Biochemist: The target is a ketosteroid isomerase-like protein from Sphingomonas.

Target sequence: MLKLIAFTSLLAATGSAAAAAPADEAAKAIATTLDKFNAGDVQAFIDAHTADAVITDEFAPYLWSGEGSVKRWLDDYAKDAAARKIENGRVLHGRQTQASSFGERAYVVLPTTYCMTEAGIPKAGEGHMTFVMTQAAGSWKIAGWTYSAPSPTAYTSKQGKCGKAK

Starting nanobody: QVQLVETGGGLVQPGGSLRLSCTASGFISNILAVTWYRQAPGKQRELVAVIFTLSGGTNYTDSVRGRFTISRDNTKNMVYLQMNSLKPEDTAVYYCNVFTPSSWGQGTQVTVSS

Backbone model:
């Protein structure tokens, strides 16, 4: 009696070829967030994260976690920049080198170049950012990220992705 | 995009006071820090005072600490530098600057002389 139901009944529910893969959607959300950060849209950057996102970065205190972590990272980022005389900070980013998803999670790695001047000297740091994303209510949010790069080094406009520094 | 205008400069005698204003047009909530710099003739631009918009924290270069006060008024999109006990060595063009994205104003001249 039950043998007829098992087959090709799935034929109708098969995925639309027009739908973007979940990990690609998560990667687009990250790219938008970094573009908003570079444009100085601080509120959009905050809103792209979960409330308790976990951040690791290269300046003290190196780890931000718990409620309000993104705001605390932003404040510490500005304080570090003032102390080191950093200006024109921006994160250039490439296409993800890894993007995968499982349920409501995504794992995305993309190459980055952090461009800035430090005490009037143009510097660049090439590295990667690793993101853990979570999906809620059909929207991808950043649950955490890690910035991984060597210390920035001086460059000239002829040699860097950052363009003319002066 | 943030646009900055400095006002309030002028000529003042030693020991006098001035209040500089930095007016930002555009979305002030997109600013992480506002910094006052100054540049005297023949010298490099130097940091004077900074206010961090998220925490409200402030810092000053040693030569002005206790004499200058940076403050903000979010209701008017303004940042102020109150300068008291002015000295001839405070003579410079004063600029405000915002962090992320960095933007500079045209500057306002402060001259302290008798």
């Amino acid at each position: 009696m039950l043998k007829l139901i098992a087959f090709t009944s799935l034929l109708a529910a098969t995925g639309s070829a027009a739908a973007a893969a979940p990990a690609d959607e998560a990667a687009k959300a990250i790219a938008t967030t970094l573009d908003k950060f570079n444009a100085g849209d601080v509120q959009a950057f905050i809103d792209a994260h979960t409330a308790d996102a976990v951040i690791t970065d290269e300046f003290a205190p190196y780890l931000w976690s718990g409620e309000g972590s993104v705001k605390r990272w932003l404040d510490d980022y500005a304080k570090d920049a003032a102390a080191r005389k950093i200006e024109n900070g921006r994160v250039l980013h490439g296409r993800q080198t890894q993007a995968s998803s499982f349920g409501e999670r995504a794992y995305v790695v993309l190459p980055t170049t952090y461009c800035m001047t430090e005490a009037g000297i143009p510097k660049a740091g090439e590295g990667h950012m690793t993101f853990v994303m979570t999906q809620a209510a059909g929207s991808w949010k950043i649950a955490g990220w890690t910035y991984s790069a060597p210390s920035p080094t001086a460059y000239t406009s002829k040699q860097g992705k950052c363009g003319k520094a002066k | 995009q943030v646009q900055l205008v400095e006002t309030g400069g002028g000529l003042v005698q030693p020991g006098g006071s001035l209040r500089l204003s930095c007016t930002a047009s555009g979305f002030i909530s997109n600013i992480l820090a506002v910094t006052w710099y100054r540049q005297a003739p023949g010298k490099q631009r130097e940091l004077v005072a900074v206010i961090f918009t998220l925490s409200g924290g402030t810092n000053y270069t040693d030569s002005v600490r206790g004499r200058f006060t940076i403050s903000r008024d979010n209701t008017k999109n303004m940042v102020y530098l109150q300068m008291n006990s002015l000295k001839p060595e405070d003579t410079a063009v004063y600029y405000c600057n915002v962090f992320t994205p960095s933007s500079w104003g045209q500057g306002t001249q402060v001259t302290v002389s008798s």

Structural biologist: Every structure and binding outcome here is a computer prediction, not a measurement.

Biochemist: Numbering sequentially along each chain, could F52I+F99M boost the nanobody's binding?

Structural biologist: Its Phe52, in CDR2, rests on target Ala78, Lys79 and Ala82, and its Phe99, in CDR3, on Tyr77, Ala78 and Ala81. The pair is predicted to reduce binding. Ile52 trades Ala82 for Asp75, Met99 trades Tyr77 for Ala82, and binder Ser55 loses its backbone hydrogen bond to Asp75. Flat rings may cover this alanine-rich helix better, though neither mutation is tested alone.

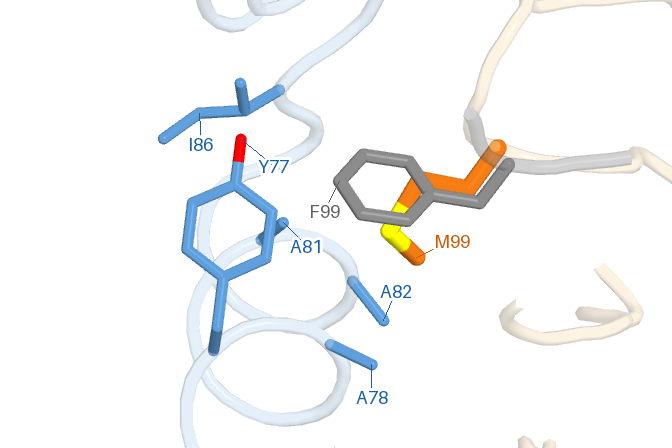
F99M beside target Tyr77, Ala78, Ala81 and Ala82, with the old side chain gray, the new one orange and target residues blue. In every panel, a dashed line is a polar contact in that particular model; a bond that most other predictions lack is treated as absent in the text.

Biochemist: How does S29Y+F52S compare with the starting design?

Structural biologist: Ser29, in CDR1, only grazes target Val42, while Phe52 covers Ala78, Lys79 and Ala82. Predicted affinity falls far short, and no reliable binding arrangement emerges. Stripping away the ring at 52 could be responsible, but so could the added bulk at 29.

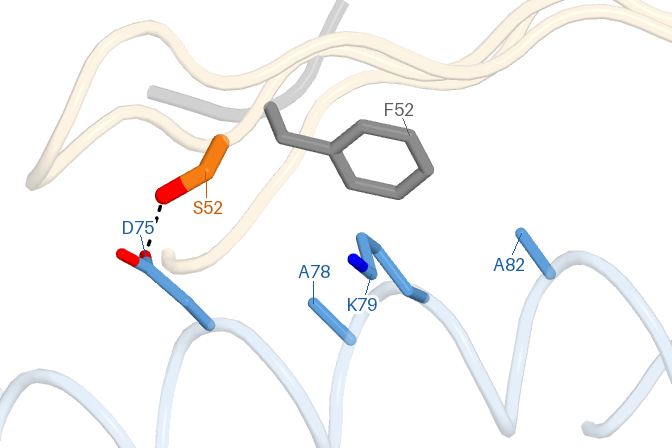
F52S with target Asp75, Ala78, Lys79 and Ala82.

Biochemist: Is binding impaired by L32A+F52Y+F99W?

Structural biologist: Leu32, in CDR1, nestles against target Val42 and Leu74, and the two phenylalanines lie along the helix from Tyr77 to Ala82. Predicted binding is severely impaired. The nanobody cannot be placed with confidence, so I can only suspect lost hydrophobic contact at 32 or crowding from the larger rings.

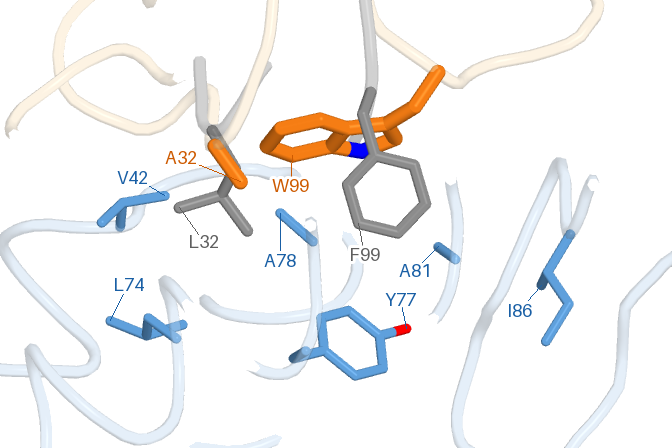
F99W and L32A, overlaid on the earlier design's pose, near target Val42, Leu74, Tyr77 and Ala81.

Biochemist: Could I31T strengthen binding?

Structural biologist: Ile31, in CDR1, has no lasting contact with the target. The mutation is predicted to give a large boost, and this becomes the best design so far. Thr31 merely brushes target Val42, while binder Arg45 gains a salt bridge to Glu87. So little local contact hardly explains the gain; perhaps the smaller, polar residue helps the loop settle.

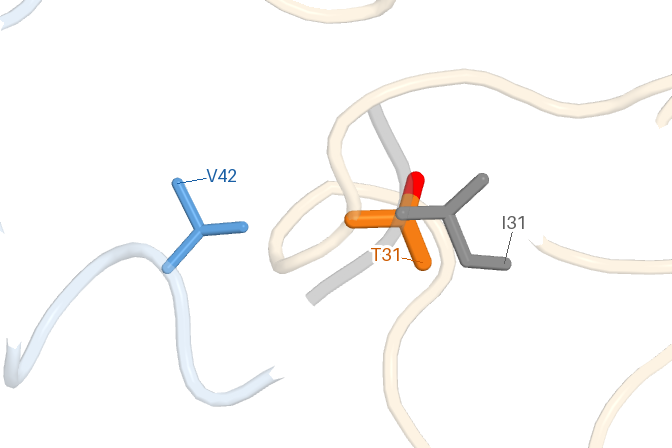
I31T next to target Val42.

Biochemist: With Thr31 kept, how does F52Y compare?

Structural biologist: Phe52 lies over target Ala78, Lys79 and Ala82. The variant closely matches the best design so far in predicted affinity, and is not adopted. Tyr52 holds Ala78 and Lys79 but lets go of Ala82. The ring apparently does the work, with the hydroxyl adding little.

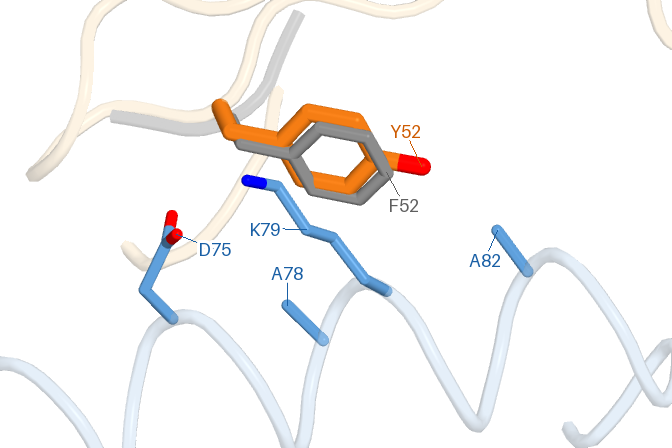
F52Y against target Ala78, Lys79 and Ala82.

Biochemist: Does G57D+T100N impair binding?

Structural biologist: Gly57, in CDR2, makes no consistent contact, and Thr100, in CDR3, skims target Phe37, Ala39, Gly40 and Gly89. Predicted binding is enhanced, so both mutations carry forward. Asp57 leans on target Lys79 and forms a salt bridge with it, despite the like charge of Asp75 nearby. Asn100 hydrogen-bonds to the Gly89 backbone, and binder Ser102 gains a backbone hydrogen bond to Asn88. Either mutation could supply the benefit.

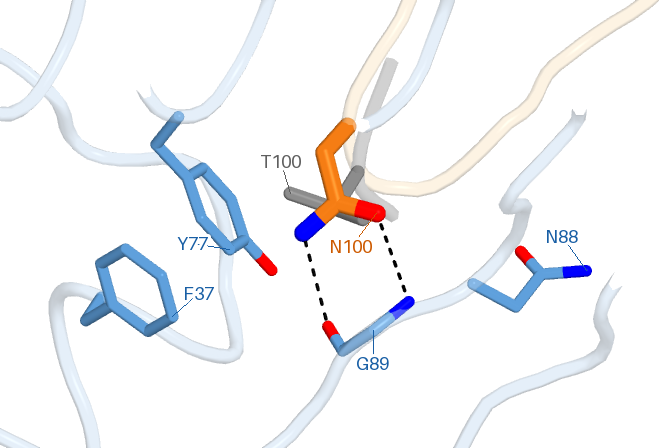
T100N near target Phe37, Asn88 and Gly89.

Biochemist: Could F99V+S102K improve on that?

Structural biologist: Phe99 covers target Tyr77, Ala78 and Ala81; Ser102, also in CDR3, touches Glu87 and bonds to Asn88 through its backbone. Binding is expected to drop. Neither new residue keeps a stable contact, and binder Ser55 loses its backbone bond to Asp75. Valine is probably too short to reach the helix, and lysine finds no salt bridge despite the neighboring glutamate.

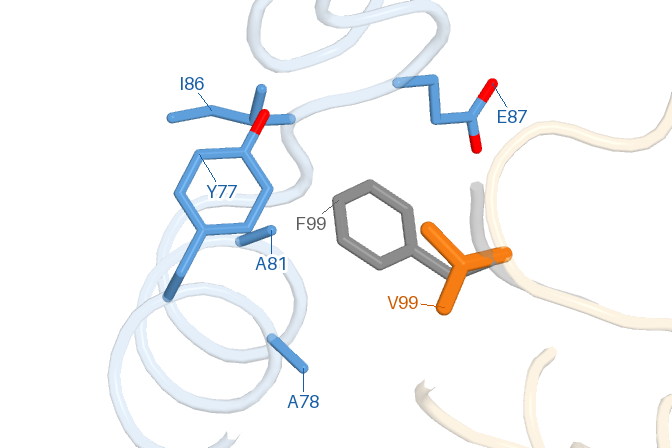
F99V with target Tyr77, Ala78 and Ala81.

Biochemist: How does V34L+F52Y+S102T compare with the best design so far?

Structural biologist: Val34, in CDR1, stays off the target, Phe52 sits on target Ala78, Lys79 and Ala82, and Ser102 meets Glu87 and Asn88. The variant is predicted to outperform that design, and all three mutations stay. Leu34 also makes no regular contact, and Tyr52 covers the same trio. Thr102 nestles against both loop residues and adds a hydrogen bond to the Asn88 backbone, while framework Trp104 settles on Glu87, although binder Asn30 loses a bond to the Gln43 backbone. The closer fit to the loop is a plausible cause, but Thr102 is not tested alone.

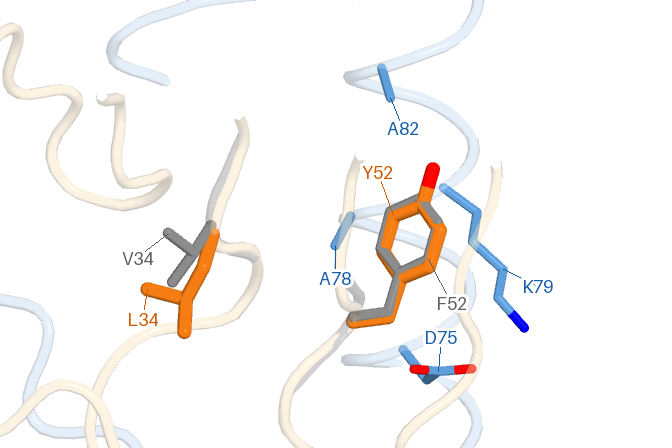
F52Y and V34L, shown with target Ala78, Lys79 and Ala82.

Biochemist: Is binding impaired by N30T+L32F+L54G?

Structural biologist: Asn30, in CDR1, lightly touches target Gly40, Val42 and Gln43. Leu32 presses on Val42, Leu74 and Tyr77, and Leu54, in CDR2, on Val42, Lys71 and Leu74. Predicted binding is badly impaired. Phe32 adds Phe37 and Gly40, but Thr30 and Gly54 make only glancing contacts. Binder Tyr52 shifts from Ala82 toward Asp75, and Asp57 loses its salt bridge to Lys79. Removing the leucine at 54 may undermine CDR2's footing, whatever the new ring adds.

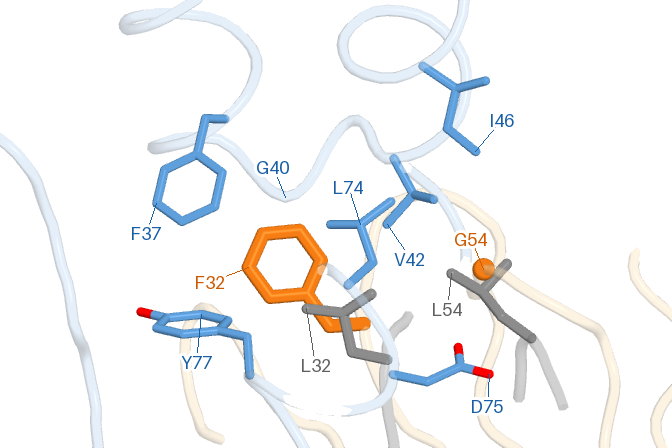
L32F and L54G among target Phe37, Val42, Leu74 and Tyr77.

Biochemist: Could L32R boost binding?

Structural biologist: Leu32 occupies the hydrophobic patch of target Val42, Leu74 and Tyr77. Computed binding falls sharply. Arg32 touches Phe37, Val42 and Leu74 but gives up Tyr77, and binder Thr102 loses its backbone bond to Asn88. This mutation stands alone, and its cost probably comes from putting a charge among nonpolar side chains without a partner.

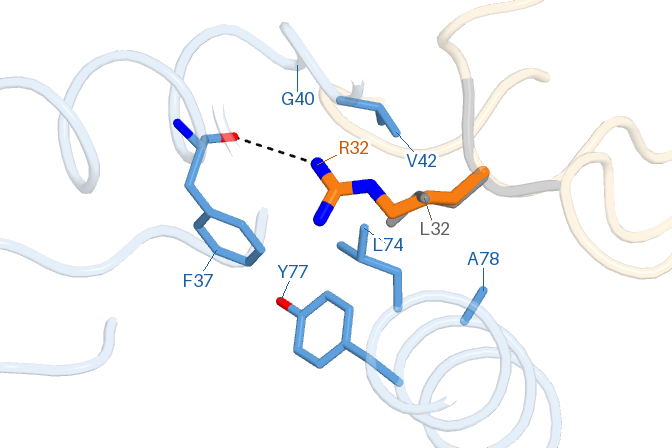
L32R amid target Phe37, Val42, Leu74 and Tyr77.

Biochemist: Where does L32F+F99L stand against the best design so far?

Structural biologist: Leu32 and Phe99 both touch target Tyr77, the leucine also reaching Val42 and Leu74, the phenylalanine Ala78 and Ala81. Predicted affinity falls short. Both replacements lose Tyr77, though Phe32 picks up Phe37. Binder Asn30 gains hydrogen bonds to Asp41 and Gln43, but Thr102 and Trp104 come away from Glu87. Shape seems to matter, since both positions remain hydrophobic.

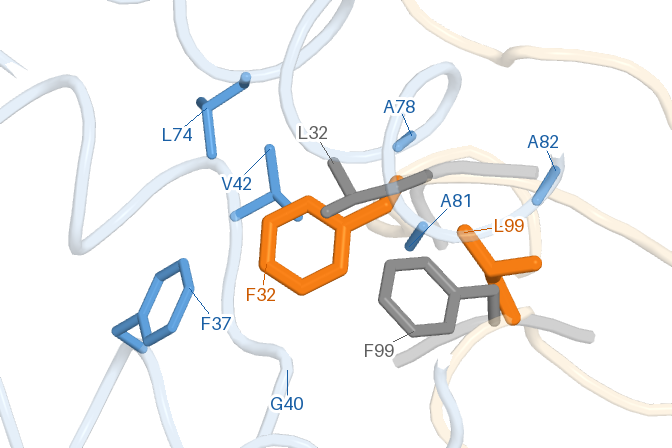
F99L and L32F near target Phe37, Val42, Leu74, Ala78 and Ala81.

Biochemist: Does Y52P impair binding?

Structural biologist: Tyr52 spans target Ala78, Lys79 and Ala82. Yes, the prediction is for weaker binding. Pro52 reaches only Asp75 and Lys79, and binder Asp57 loses its salt bridge. New contacts from framework Tyr37, Arg45 and Leu47 to target Ala82 and Lys85 apparently fail to compensate. Proline cannot cover the alanines as an aromatic ring does, and it may also reshape CDR2.

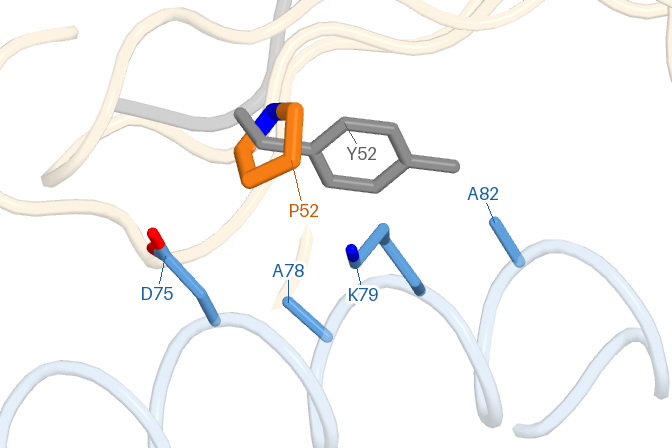
Y52P beside target Asp75, Ala78, Lys79 and Ala82.

Biochemist: Could Y52F+L54V+P101V raise affinity?

Structural biologist: Tyr52 covers target Ala78, Lys79 and Ala82, Leu54 meets Val42, Lys71 and Leu74, and Pro101, in CDR3, rests on Ala39. Affinity is expected to decline. Phe52 keeps the same partners, but Val54 retreats to Lys71 and Asp75, Val101 loses hold of the target, and binder Thr102 loses its hydrogen bonds to Asn88. Since the two rings at 52 behaved alike earlier, I suspect one or both valines.

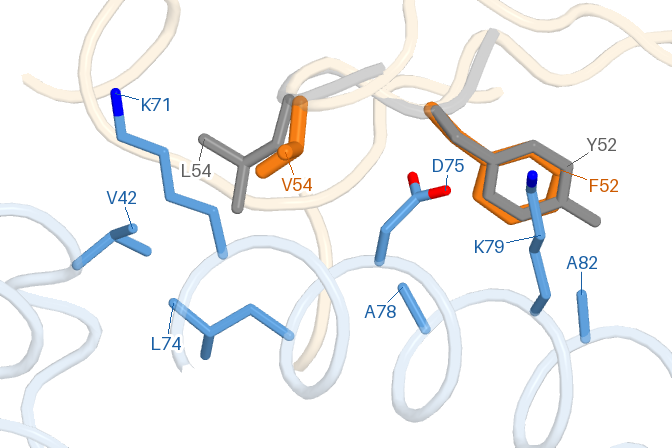
Y52F and L54V with target Val42, Lys71, Leu74, Asp75 and Ala78.

Biochemist: How does L32Y+Y52N+N100A compare?

Structural biologist: Leu32 sits on target Val42, Leu74 and Tyr77, Tyr52 lies along Ala78, Lys79 and Ala82, and Asn100 now just brushes Gly40 and Gly89. The variant falls far below the best design so far in predicted affinity, with no trustworthy complex to inspect. Disturbing two hydrophobic anchors together could explain that, but the mutations cannot be separated.

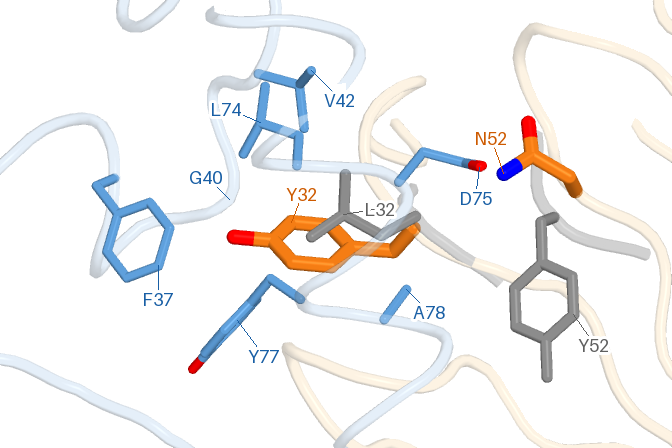
L32Y and Y52N, superimposed on the earlier design's pose, near target Val42, Leu74, Tyr77 and Ala78.

Biochemist: Is binding impaired by L32G+S55G+P101A?

Structural biologist: Leu32 fills the patch at target Val42, Leu74 and Tyr77, Ser55 in CDR2 hydrogen-bonds to Asp75 through side chain and backbone, and Pro101 touches Ala39. Predicted binding is greatly impaired, and the placement becomes uncertain. All three CDRs lose side-chain atoms, and the substitutions probably loosen the loops as well.

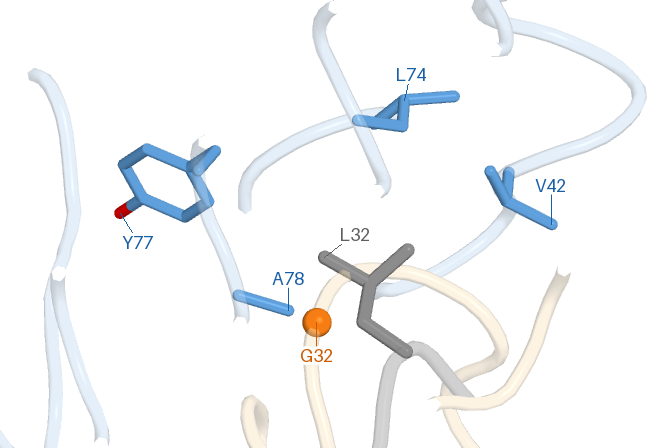
L32G by target Val42, Leu74, Tyr77 and Ala78.

Biochemist: Which design is best overall?

Structural biologist: The one carrying I31T+V34L+F52Y+G57D+T100N+S102T. Its predicted binding is far better than the starting nanobody's, and its interface is modelled with confidence.

Final nanobody: QVQLVETGGGLVQPGGSLRLSCTASGFISNTLALTWYRQAPGKQRELVAVIYTLSGDTNYTDSVRGRFTISRDNTKNMVYLQMNSLKPEDTAVYYCNVFNPTSWGQGTQVTVSS

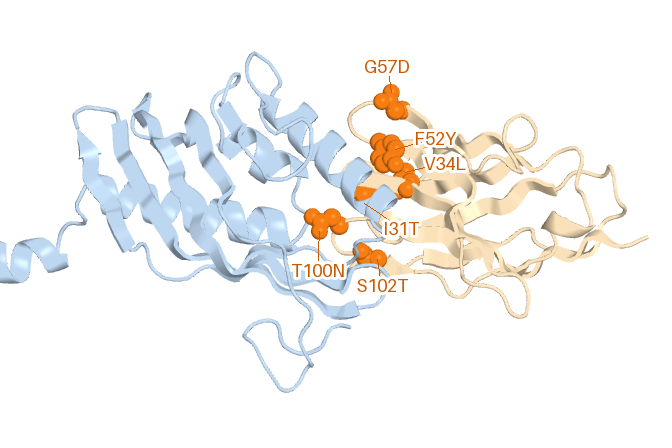
The whole final complex, with the target pale blue, the binder pale orange and side chains that differ from the start as orange spheres.

Biochemist: What does this target want from a binder?

Structural biologist: The predictions favor hydrophobic cover for its helices: leucines at binder positions 32 and 54 over target Val42 and Leu74, phenylalanine or tyrosine at 52 over Ala78, Lys79 and Ala82, phenylalanine at 99 against Tyr77 and Ala81, and proline at 101 on Ala39.

Around that core, they favor polar partners: binder Ser55 for target Asp75, Asp57 for Lys79, and Thr102 and Trp104 for the loop at Glu87 and Asn88. Threonine is preferred to isoleucine at 31, though it scarcely meets the target.

They argue most directly against arginine at 32 and proline at 52. Shrinking the leucines or giving up either aromatic ring at 52 and 99 also looks costly, though much of that evidence comes from combined mutations.